The surface covered by the binder is a set of β-strands and adjoining loops on the fibulin C-terminal Ig-like domain-containing protein from Rhabditomorpha. The binder, a 68-residue miniprotein, pairs a strand with the target along each of two exposed strand edges and lays a helix over the side chains nearby. All structures and outcomes here are computed, so statements about binding are predictions with no affinity measurement behind them.

Target sequence: MFSNIQDGYSCIKVCNNEDARCLGNHTKEILYQFRALPSTSFVKYPIEVSRIRTHMDTPFSVDYSLDTIGMRYFIVEQDRNIGIVKLAKPLAGPTTQRIRVNIHTKSRTGVILAYNVAIIEVHVSRYYF

Starting binder sequence: GIEIDLEPANDDNILEVLVRVVPDDDGDEPRVEIEIKAAPDFPDAEELLDKFLRRAKEVIPEAKKEFN

Backbone model:
């Protein structure tokens, strides 16, 4: 049930599960990670770059996805509520890569609760180490 | 609420700046939290950290647009 609760002079607004723009307007945090990596000439197994954890006090599910640019060198694998961004192809620096991770959080009944973004800017060093 | 955290890789030689931008209830300036992790032997660490901190400053206006 949606209620108009005014707690001292504020209103609480709840978005329905199909209104992605409404959910986007209620994004609570934006995370920017600036990360340095060595050059990599060979990728036998994808190399973990970052872990993104989503948590709520109530039952939920979450979906992680990369934009098209991020998928050029990276993948995201998901372990329940954790998205694991990995380098999947060789990448030699110096270069800077910007990875946008889209995070859609849903209730157990499928109601879309939030759309959040994590931006990972990876500076790839010219050095191999 | 919904909490989203970024964690560094466990066994990598790490150089990282994390910027968390949270909208202010009063609609003034957003709250900004910055965390820095640096392995002491990371090549060019001082130069890279300076670059990351400049980038951190530049993304605050971008984050404000995402709140709208």
């Amino acid at each position: 049930m949606f209620s108009n609760i005014q707690d001292g002079y504020s209103c609480i607004k709840v978005c329905n599960n199909e209104d992605a723009r409404c959910l986007g307007n209620h994004t609570k945090e934006i995370l920017y990670q600036f990360r340095a990596l060595p050059s990599t000439s060979f990728v036998k197994y994808p190399i973990e770059v970052s872990r993104i954890r989503t948590h709520m006090d109530t039952p939920f599910s979450v979906d992680y996805s990369l934009d098209t640019i991020g998928m050029r060198y990276f993948i995201v694998e998901q372990d329940r509520n954790i998205g694991i961004v990995k380098l999947a192809k060789p990448l030699a620096g110096p270069t800077t890569q910007r990875i946008r991770v889209n995070i859609h959080t849903k209730s157990r009944t499928g109601v879309i609760l939030a759309y959040n973004v994590a931006i990972i800017e990876v500076h790839v060093s010219r050095y191999y180490f | 609420g919904i909490e989203i955290d970024l964690e560094p890789a466990n066994d990598d030689n790490i150089l990282e700046v994390l910027v968390r931008v949270v909208p202010d209830d009063d609609g003034d300036e957003p709250r900004v939290e910055i965390e820095i992790k640096a392995a002491p032997d990371f090549p060019d660490a001082e130069e890279l950290l300076d670059k990351f901190l400049r980038r951190a400053k530049e993304v605050i206006p971008e984050a404000k647009k995402e709140f709208n």

In the starting model, the binder's first strand and its flanking loop form backbone hydrogen bonds with target R51, R53 and H55. Its second strand pairs with target I30, Y32 and F34, and its helix runs from target H123 toward I30. Each design is made from the best sequence so far, called the template, and is compared with it.

The first design combines I to M at position 4 with R to A at position 20, and predicted affinity is essentially unchanged. In the first strand, methionine keeps the isoleucine's contacts with target L31, I103 and N116 and adds a backbone hydrogen bond to target E29. In the second strand, alanine gives up the arginine's salt bridge to that same glutamate and its packing against target L31. Gains and losses may cancel, but the two mutations cannot be judged separately. The starting sequence remains the template.

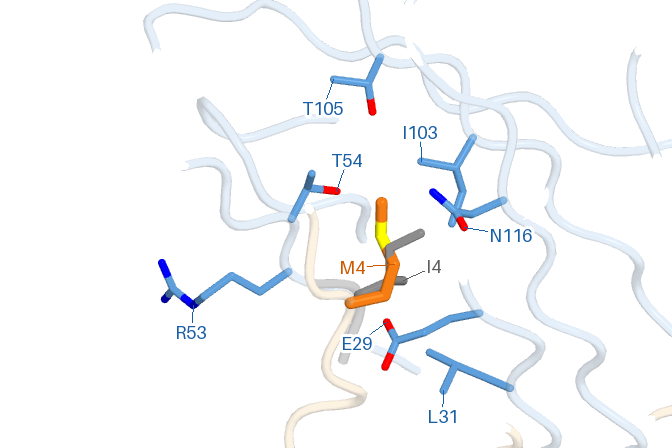
I to M at binder position 4, with the old side chain in gray, the new one in orange and target residues, including E29, L31, I103 and N116, in blue. These views use one predicted model apiece and draw its polar contacts as dashes; only those that persist from model to model count as bonds in the text.

With F to L at position 67, the design ranks about level with the template. This loop residue follows the helix and rests on target I30. Leucine preserves that contact and also reaches target K28, which suggests that an aliphatic side chain serves here as well as a ring. The mutation is not kept.

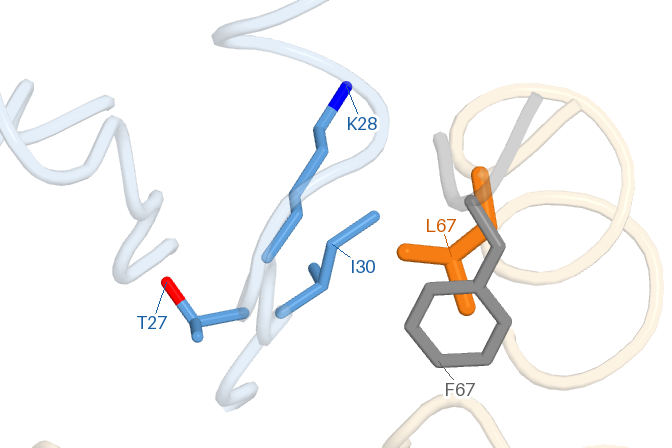
F to L at binder position 67, beside target T27, K28 and I30.

Predicted affinity rises with A to E at position 9. The alanine, in a loop after the first strand, hardly reaches the target, whereas glutamate is long enough to form a salt bridge with target R35. It also comes near the like charge of target E48, but the attraction apparently outweighs the repulsion. This design becomes the template.

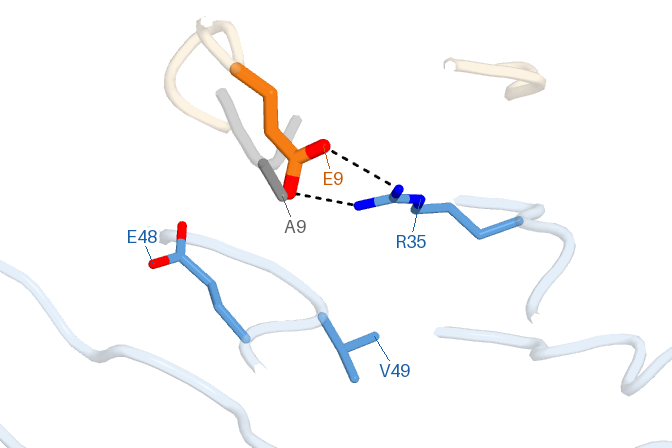
A to E at binder position 9, with target R35, E48 and V49.

Changing L to M at position 15 leaves the ranking much as it was. The leucine, just before the second strand, makes a backbone hydrogen bond to target A36, while methionine only grazes target F34, R35 and A36. A new salt bridge between binder D5 and target R53 may help offset the loss. The template stays the same.

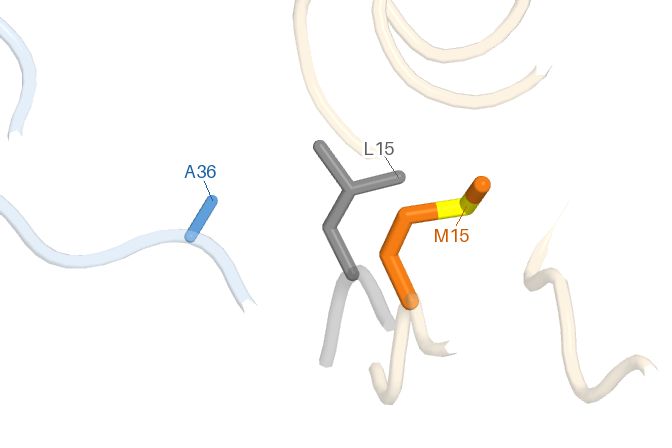
L to M at binder position 15, next to target A36.

The modelled interface deteriorates with V to L at position 21. Both residues hydrogen-bond through the backbone to target I30, but only valine lies against target Y32. Binder E62 also loses its salt bridge to target R98. A compact β-branched residue, well suited to a strand, seems to fit beside the tyrosine better than a longer one, and valine is retained.

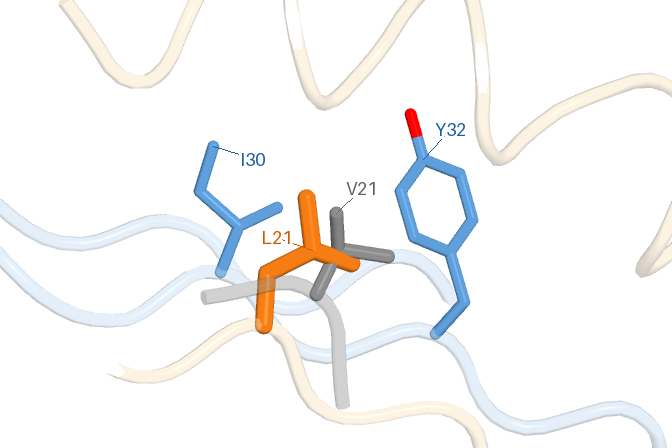
V to L at binder position 21, with target I30 and Y32.

A design carrying E to D at position 66 ranks lower. From the end of the helix, glutamate leans on target I30 and forms a salt bridge with target R100. Aspartate has the same charge but is one methylene shorter, and it loses the bridge and most of the packing. Reach appears to matter along with charge, and the template keeps its glutamate.

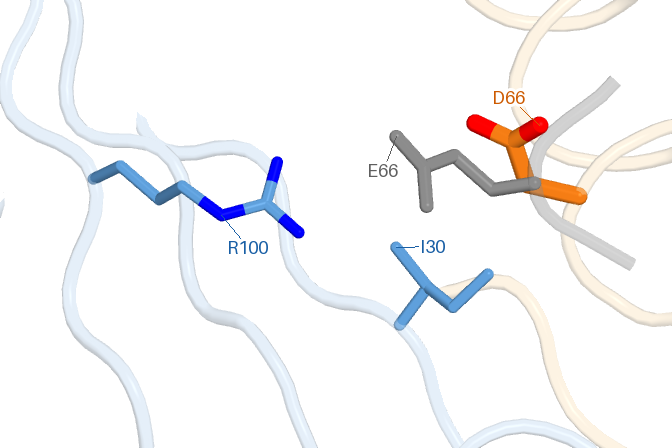
E to D at binder position 66, with target I30 and R100.

When L to V at position 15 is paired with F to M at position 52, predicted affinity falls. Valine keeps the backbone hydrogen bond to target A36 and adds packing there. In the helix, methionine still meets target F34, R35 and H123, but lacks the phenylalanine's contact with A36. Losing the broad aromatic face is a plausible cost, although neither mutation is isolated. Both are discarded.

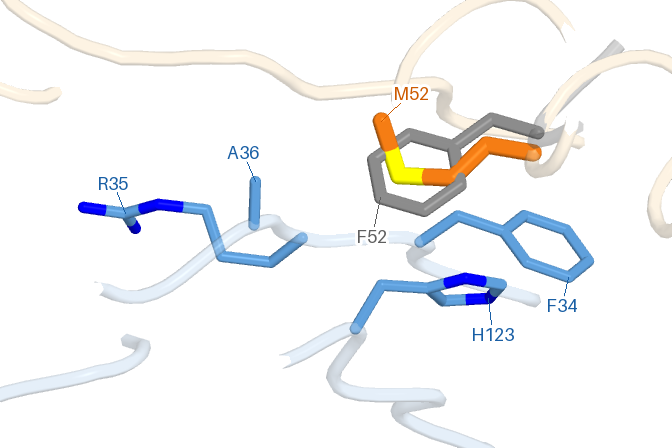
F to M at binder position 52, with the old binder overlaid on the new pose near target F34, R35, A36 and H123.

The next design has D to S at position 5 and L to Y at position 15, and it ranks far lower. Serine maintains the first strand's backbone hydrogen bond to target R53 but removes a negative charge beside that arginine. Tyrosine loses the leucine's backbone bond to target A36 and makes little contact despite its size. Methionine lost that bond without penalty, so the contacts do not readily explain so large a drop. Neither mutation is carried forward.

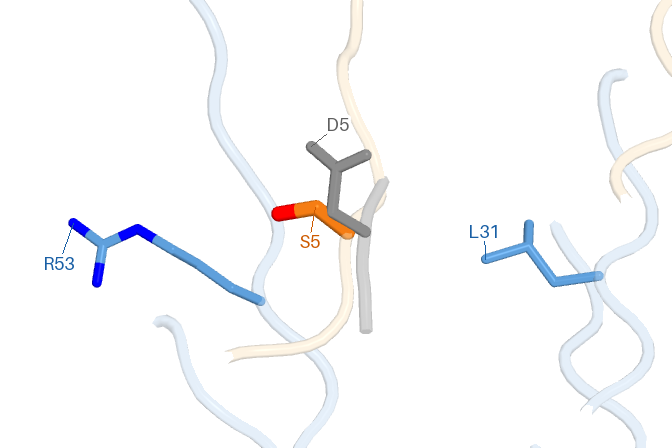
D to S at binder position 5, with target L31 and R53.

Together, I to V at position 2 and E to P at position 66 make the modelled interface deteriorate. Valine, in the N-terminal loop, retains the contacts with target M56 and T105 and adds A114. Proline abandons target I30 and the salt bridge to R100, and it is poorly suited to a helix. The earlier aspartate result makes position 66 the likelier cause, though the pair does not prove it. The template is unchanged.

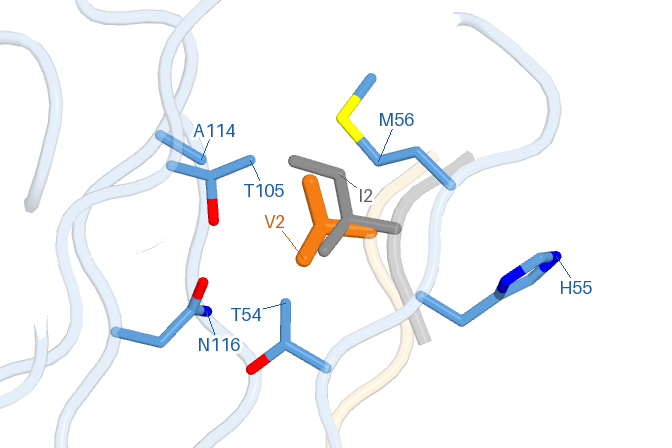
I to V at binder position 2, among target residues including M56, T105 and A114.

Predicted affinity falls sharply with V to L at position 59. Either side chain extends from the helix onto target Y32 and F34. With leucine, however, binder V21 loses contact with Y32, and binder K51 loses its hydrogen bond to target H123. The larger residue may crowd the space between the helix and the aromatic rings, displacing its neighbors. It is not adopted.

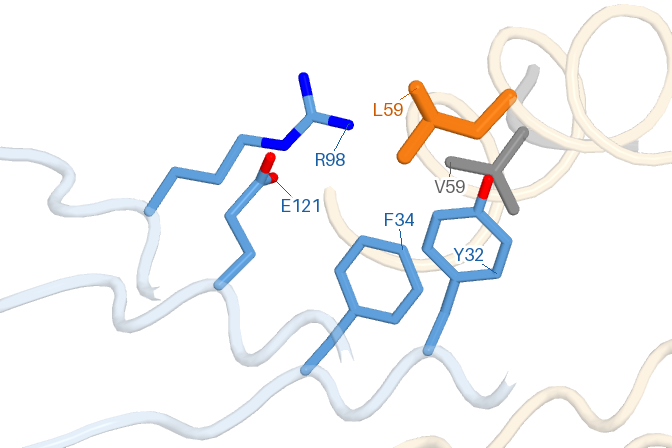
V to L at binder position 59, with target Y32, F34, R98 and E121.

Combining L to I at position 6 with L to W at position 15 gives a design that ranks lower. In the first strand, isoleucine stays against target Q33 and exchanges target I52 for L31. Tryptophan, like tyrosine before it, loses the backbone bond to target A36 and finds almost no surface for its ring. This comparison alone cannot divide the effect between the mutations, and the template stands.

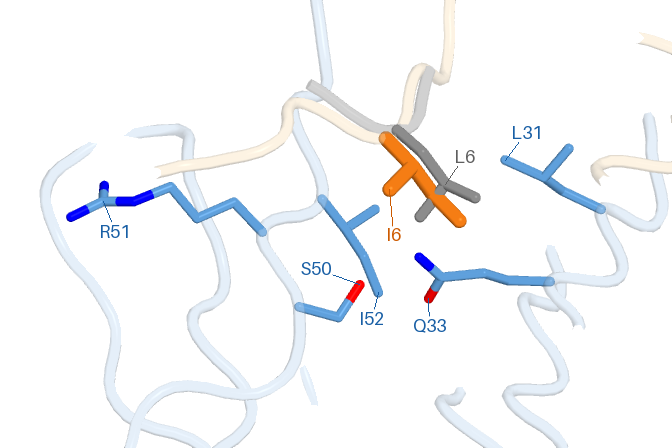
L to I at binder position 6, with target residues including L31, Q33 and I52.

With V to S at position 22 and V to A at position 59, the modelled interface improves. In the second strand, serine replaces a nonpolar contact with target E29 by a hydrogen bond, a more natural match for a carboxylate. In the helix, alanine lets go of target F34 but stays on Y32, and binder D5 gains a salt bridge to target R53. A smaller residue at 59 is consistent with the crowding inferred for leucine, but either mutation could supply the gain. Both enter the template.

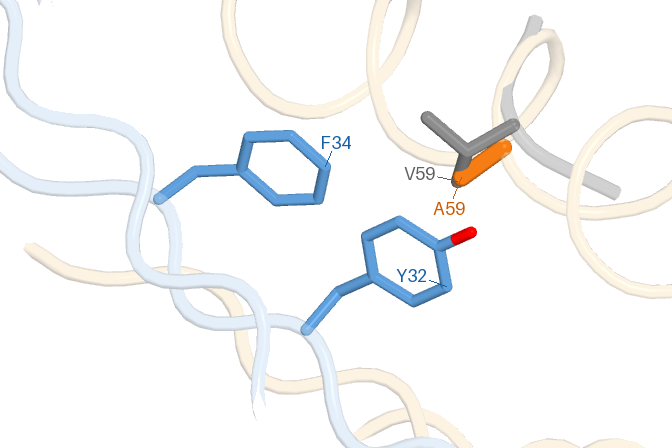
V to A at binder position 59, facing target Y32 and F34.

On this template, L to I at position 6 by itself makes no appreciable difference to predicted affinity. Both isomers lie against target L31 and Q33, so the site seems to accept either branching pattern. This points toward the tryptophan as the liability in the earlier pair, although the template has changed since then. Leucine stays.

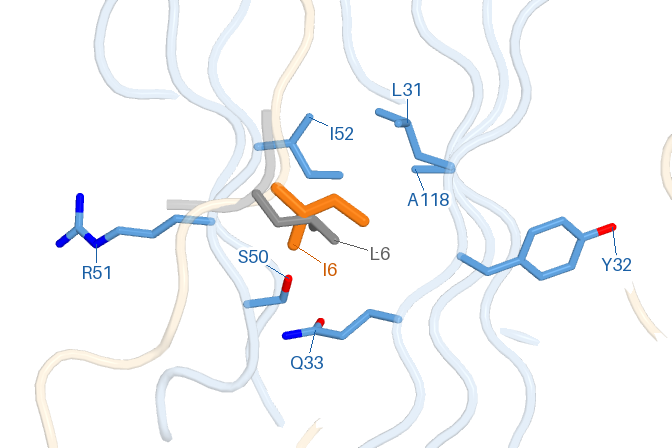
L to I at binder position 6, with the old binder overlaid on the new pose near target L31, Q33 and I52.

After A to G at position 63, the design ranks far lower. The alanine methyl group sits against target Y32, and glycine offers only a backbone hydrogen bond in its place. Nearby, binder E62 loses a hydrogen bond to Y32, E66 its salt bridge to target R100, and F67 its contact with target I30. Glycine probably loosens the end of the helix as well as removing packing, and alanine is kept.

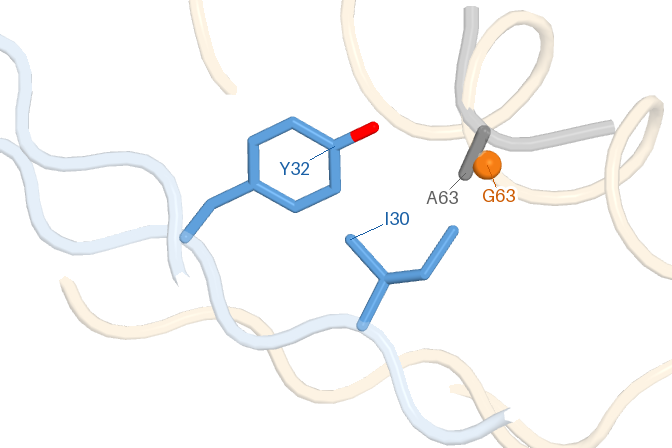
A to G at binder position 63, with target I30 and Y32.

The mutation I to S at position 4 brings a steep fall in predicted affinity. Isoleucine fills a largely nonpolar site formed by target L31, I103 and N116, which the small, polar serine leaves almost unoccupied. The binder shifts, I2 leaves target M56 and T105, and binder E3 loses its backbone bond to target H55. The side chain at 4 thus appears to anchor the first strand. The template is retained.

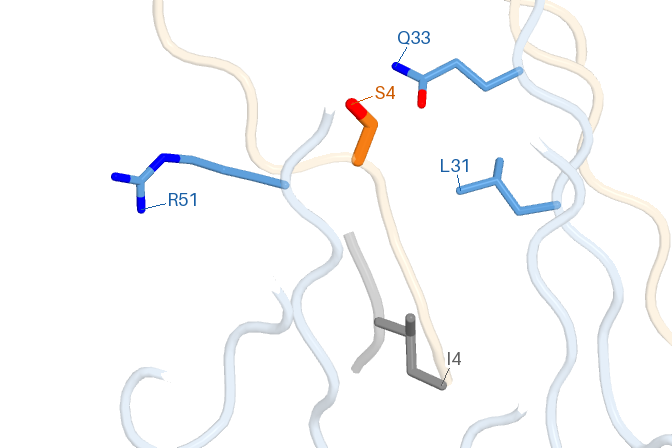
I to S at binder position 4, with the old binder overlaid on the new pose near target L31, Q33 and R51.

Introducing L to P at position 15 makes the design rank higher. In the current template, leucine has only glancing contact with target F34, R35 and A36, and the same is true of proline. Binder L6 gains contact with target Y32 and binder F42 with target F129, while other contacts are lost, so there is no clear explanation at the interface. Proline may restrain the loop in a useful shape, which the other residues tried here could not do in the same way. This design becomes the template.

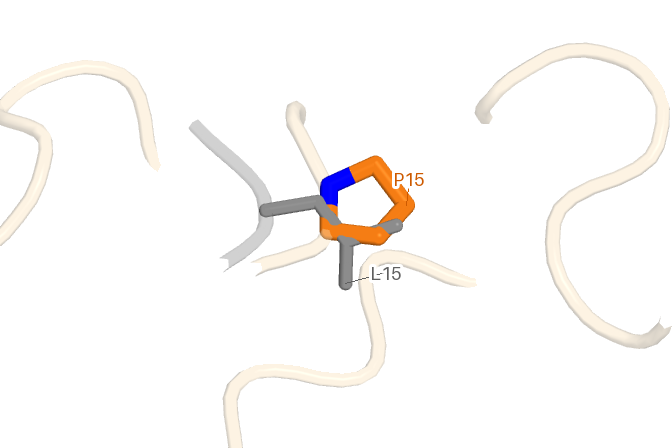
L to P at binder position 15, with no target residue close enough to be drawn.

For I to D at position 2, the modelled interface deteriorates. Isoleucine covers target M56 and T105, whereas aspartate leaves both and only brushes target D57. A short carboxylate is a poor substitute on this uncharged patch, and the nearby target acid may disfavor it further. Isoleucine remains.

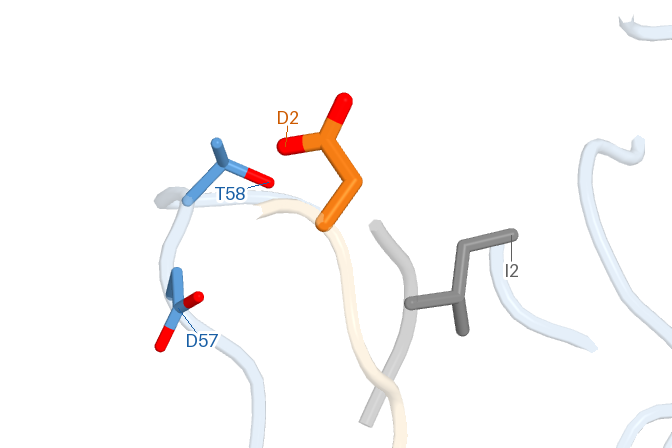
I to D at binder position 2, with the old binder overlaid on the new pose near target D57 and T58.

Predicted affinity holds steady with I to V at position 4. Valine no longer reaches target I103 but preserves the contacts with target L31, T54 and N116. Taken with the methionine and serine results, this suggests that the site needs hydrophobic bulk but allows some variation in shape. The template does not change.

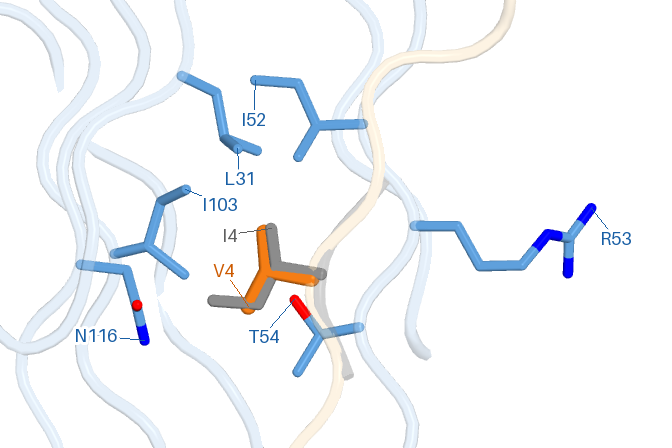
I to V at binder position 4, with target residues including L31, T54, I103 and N116.

The best design overall carries A to E at position 9, L to P at position 15, V to S at position 22 and V to A at position 59. It ranks far higher than the starting sequence, and its interface is predicted with confidence.

Final binder sequence: GIEIDLEPENDDNIPEVLVRVSPDDDGDEPRVEIEIKAAPDFPDAEELLDKFLRRAKEAIPEAKKEFN

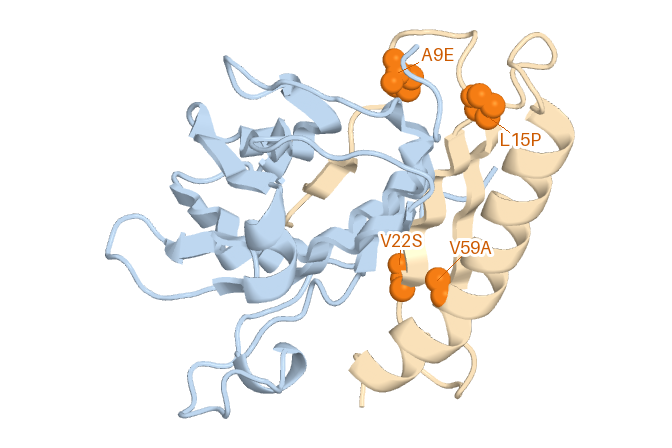
The final complex, with the target in pale blue, the binder in pale orange and side chains that differ from the start as orange spheres.

Against this target, the predictions favor backbone pairing along both strand edges, supported by well-fitted nonpolar side chains. The binder needs a hydrophobic anchor at position 4, isoleucine or valine, against target L31 and N116. It is served well by isoleucine at 2 over target M56 and T105, and by leucine or isoleucine at 6. Around target Y32 and F34, the models prefer compact residues: valine at binder position 21, alanine or valine at 59, and alanine at 63. Binder F52 covers target F34, R35 and H123 in the best design, though its contribution is not isolated.

At the margins, the predictions favor glutamates at binder positions 9 and 66, long enough to reach target R35 and R100, and proline in the loop at 15. Serine at 22 suits target E29, with the caveat that its gain comes paired with alanine at 59. The choices to avoid are leucine at 21 or 59, glycine at 63, a shortened acid at 66, and small polar or acidic residues in place of the hydrophobic ones at 2 and 4. Large aromatics at 15 and proline at 66 also look unfavorable, on the weaker evidence of paired mutations.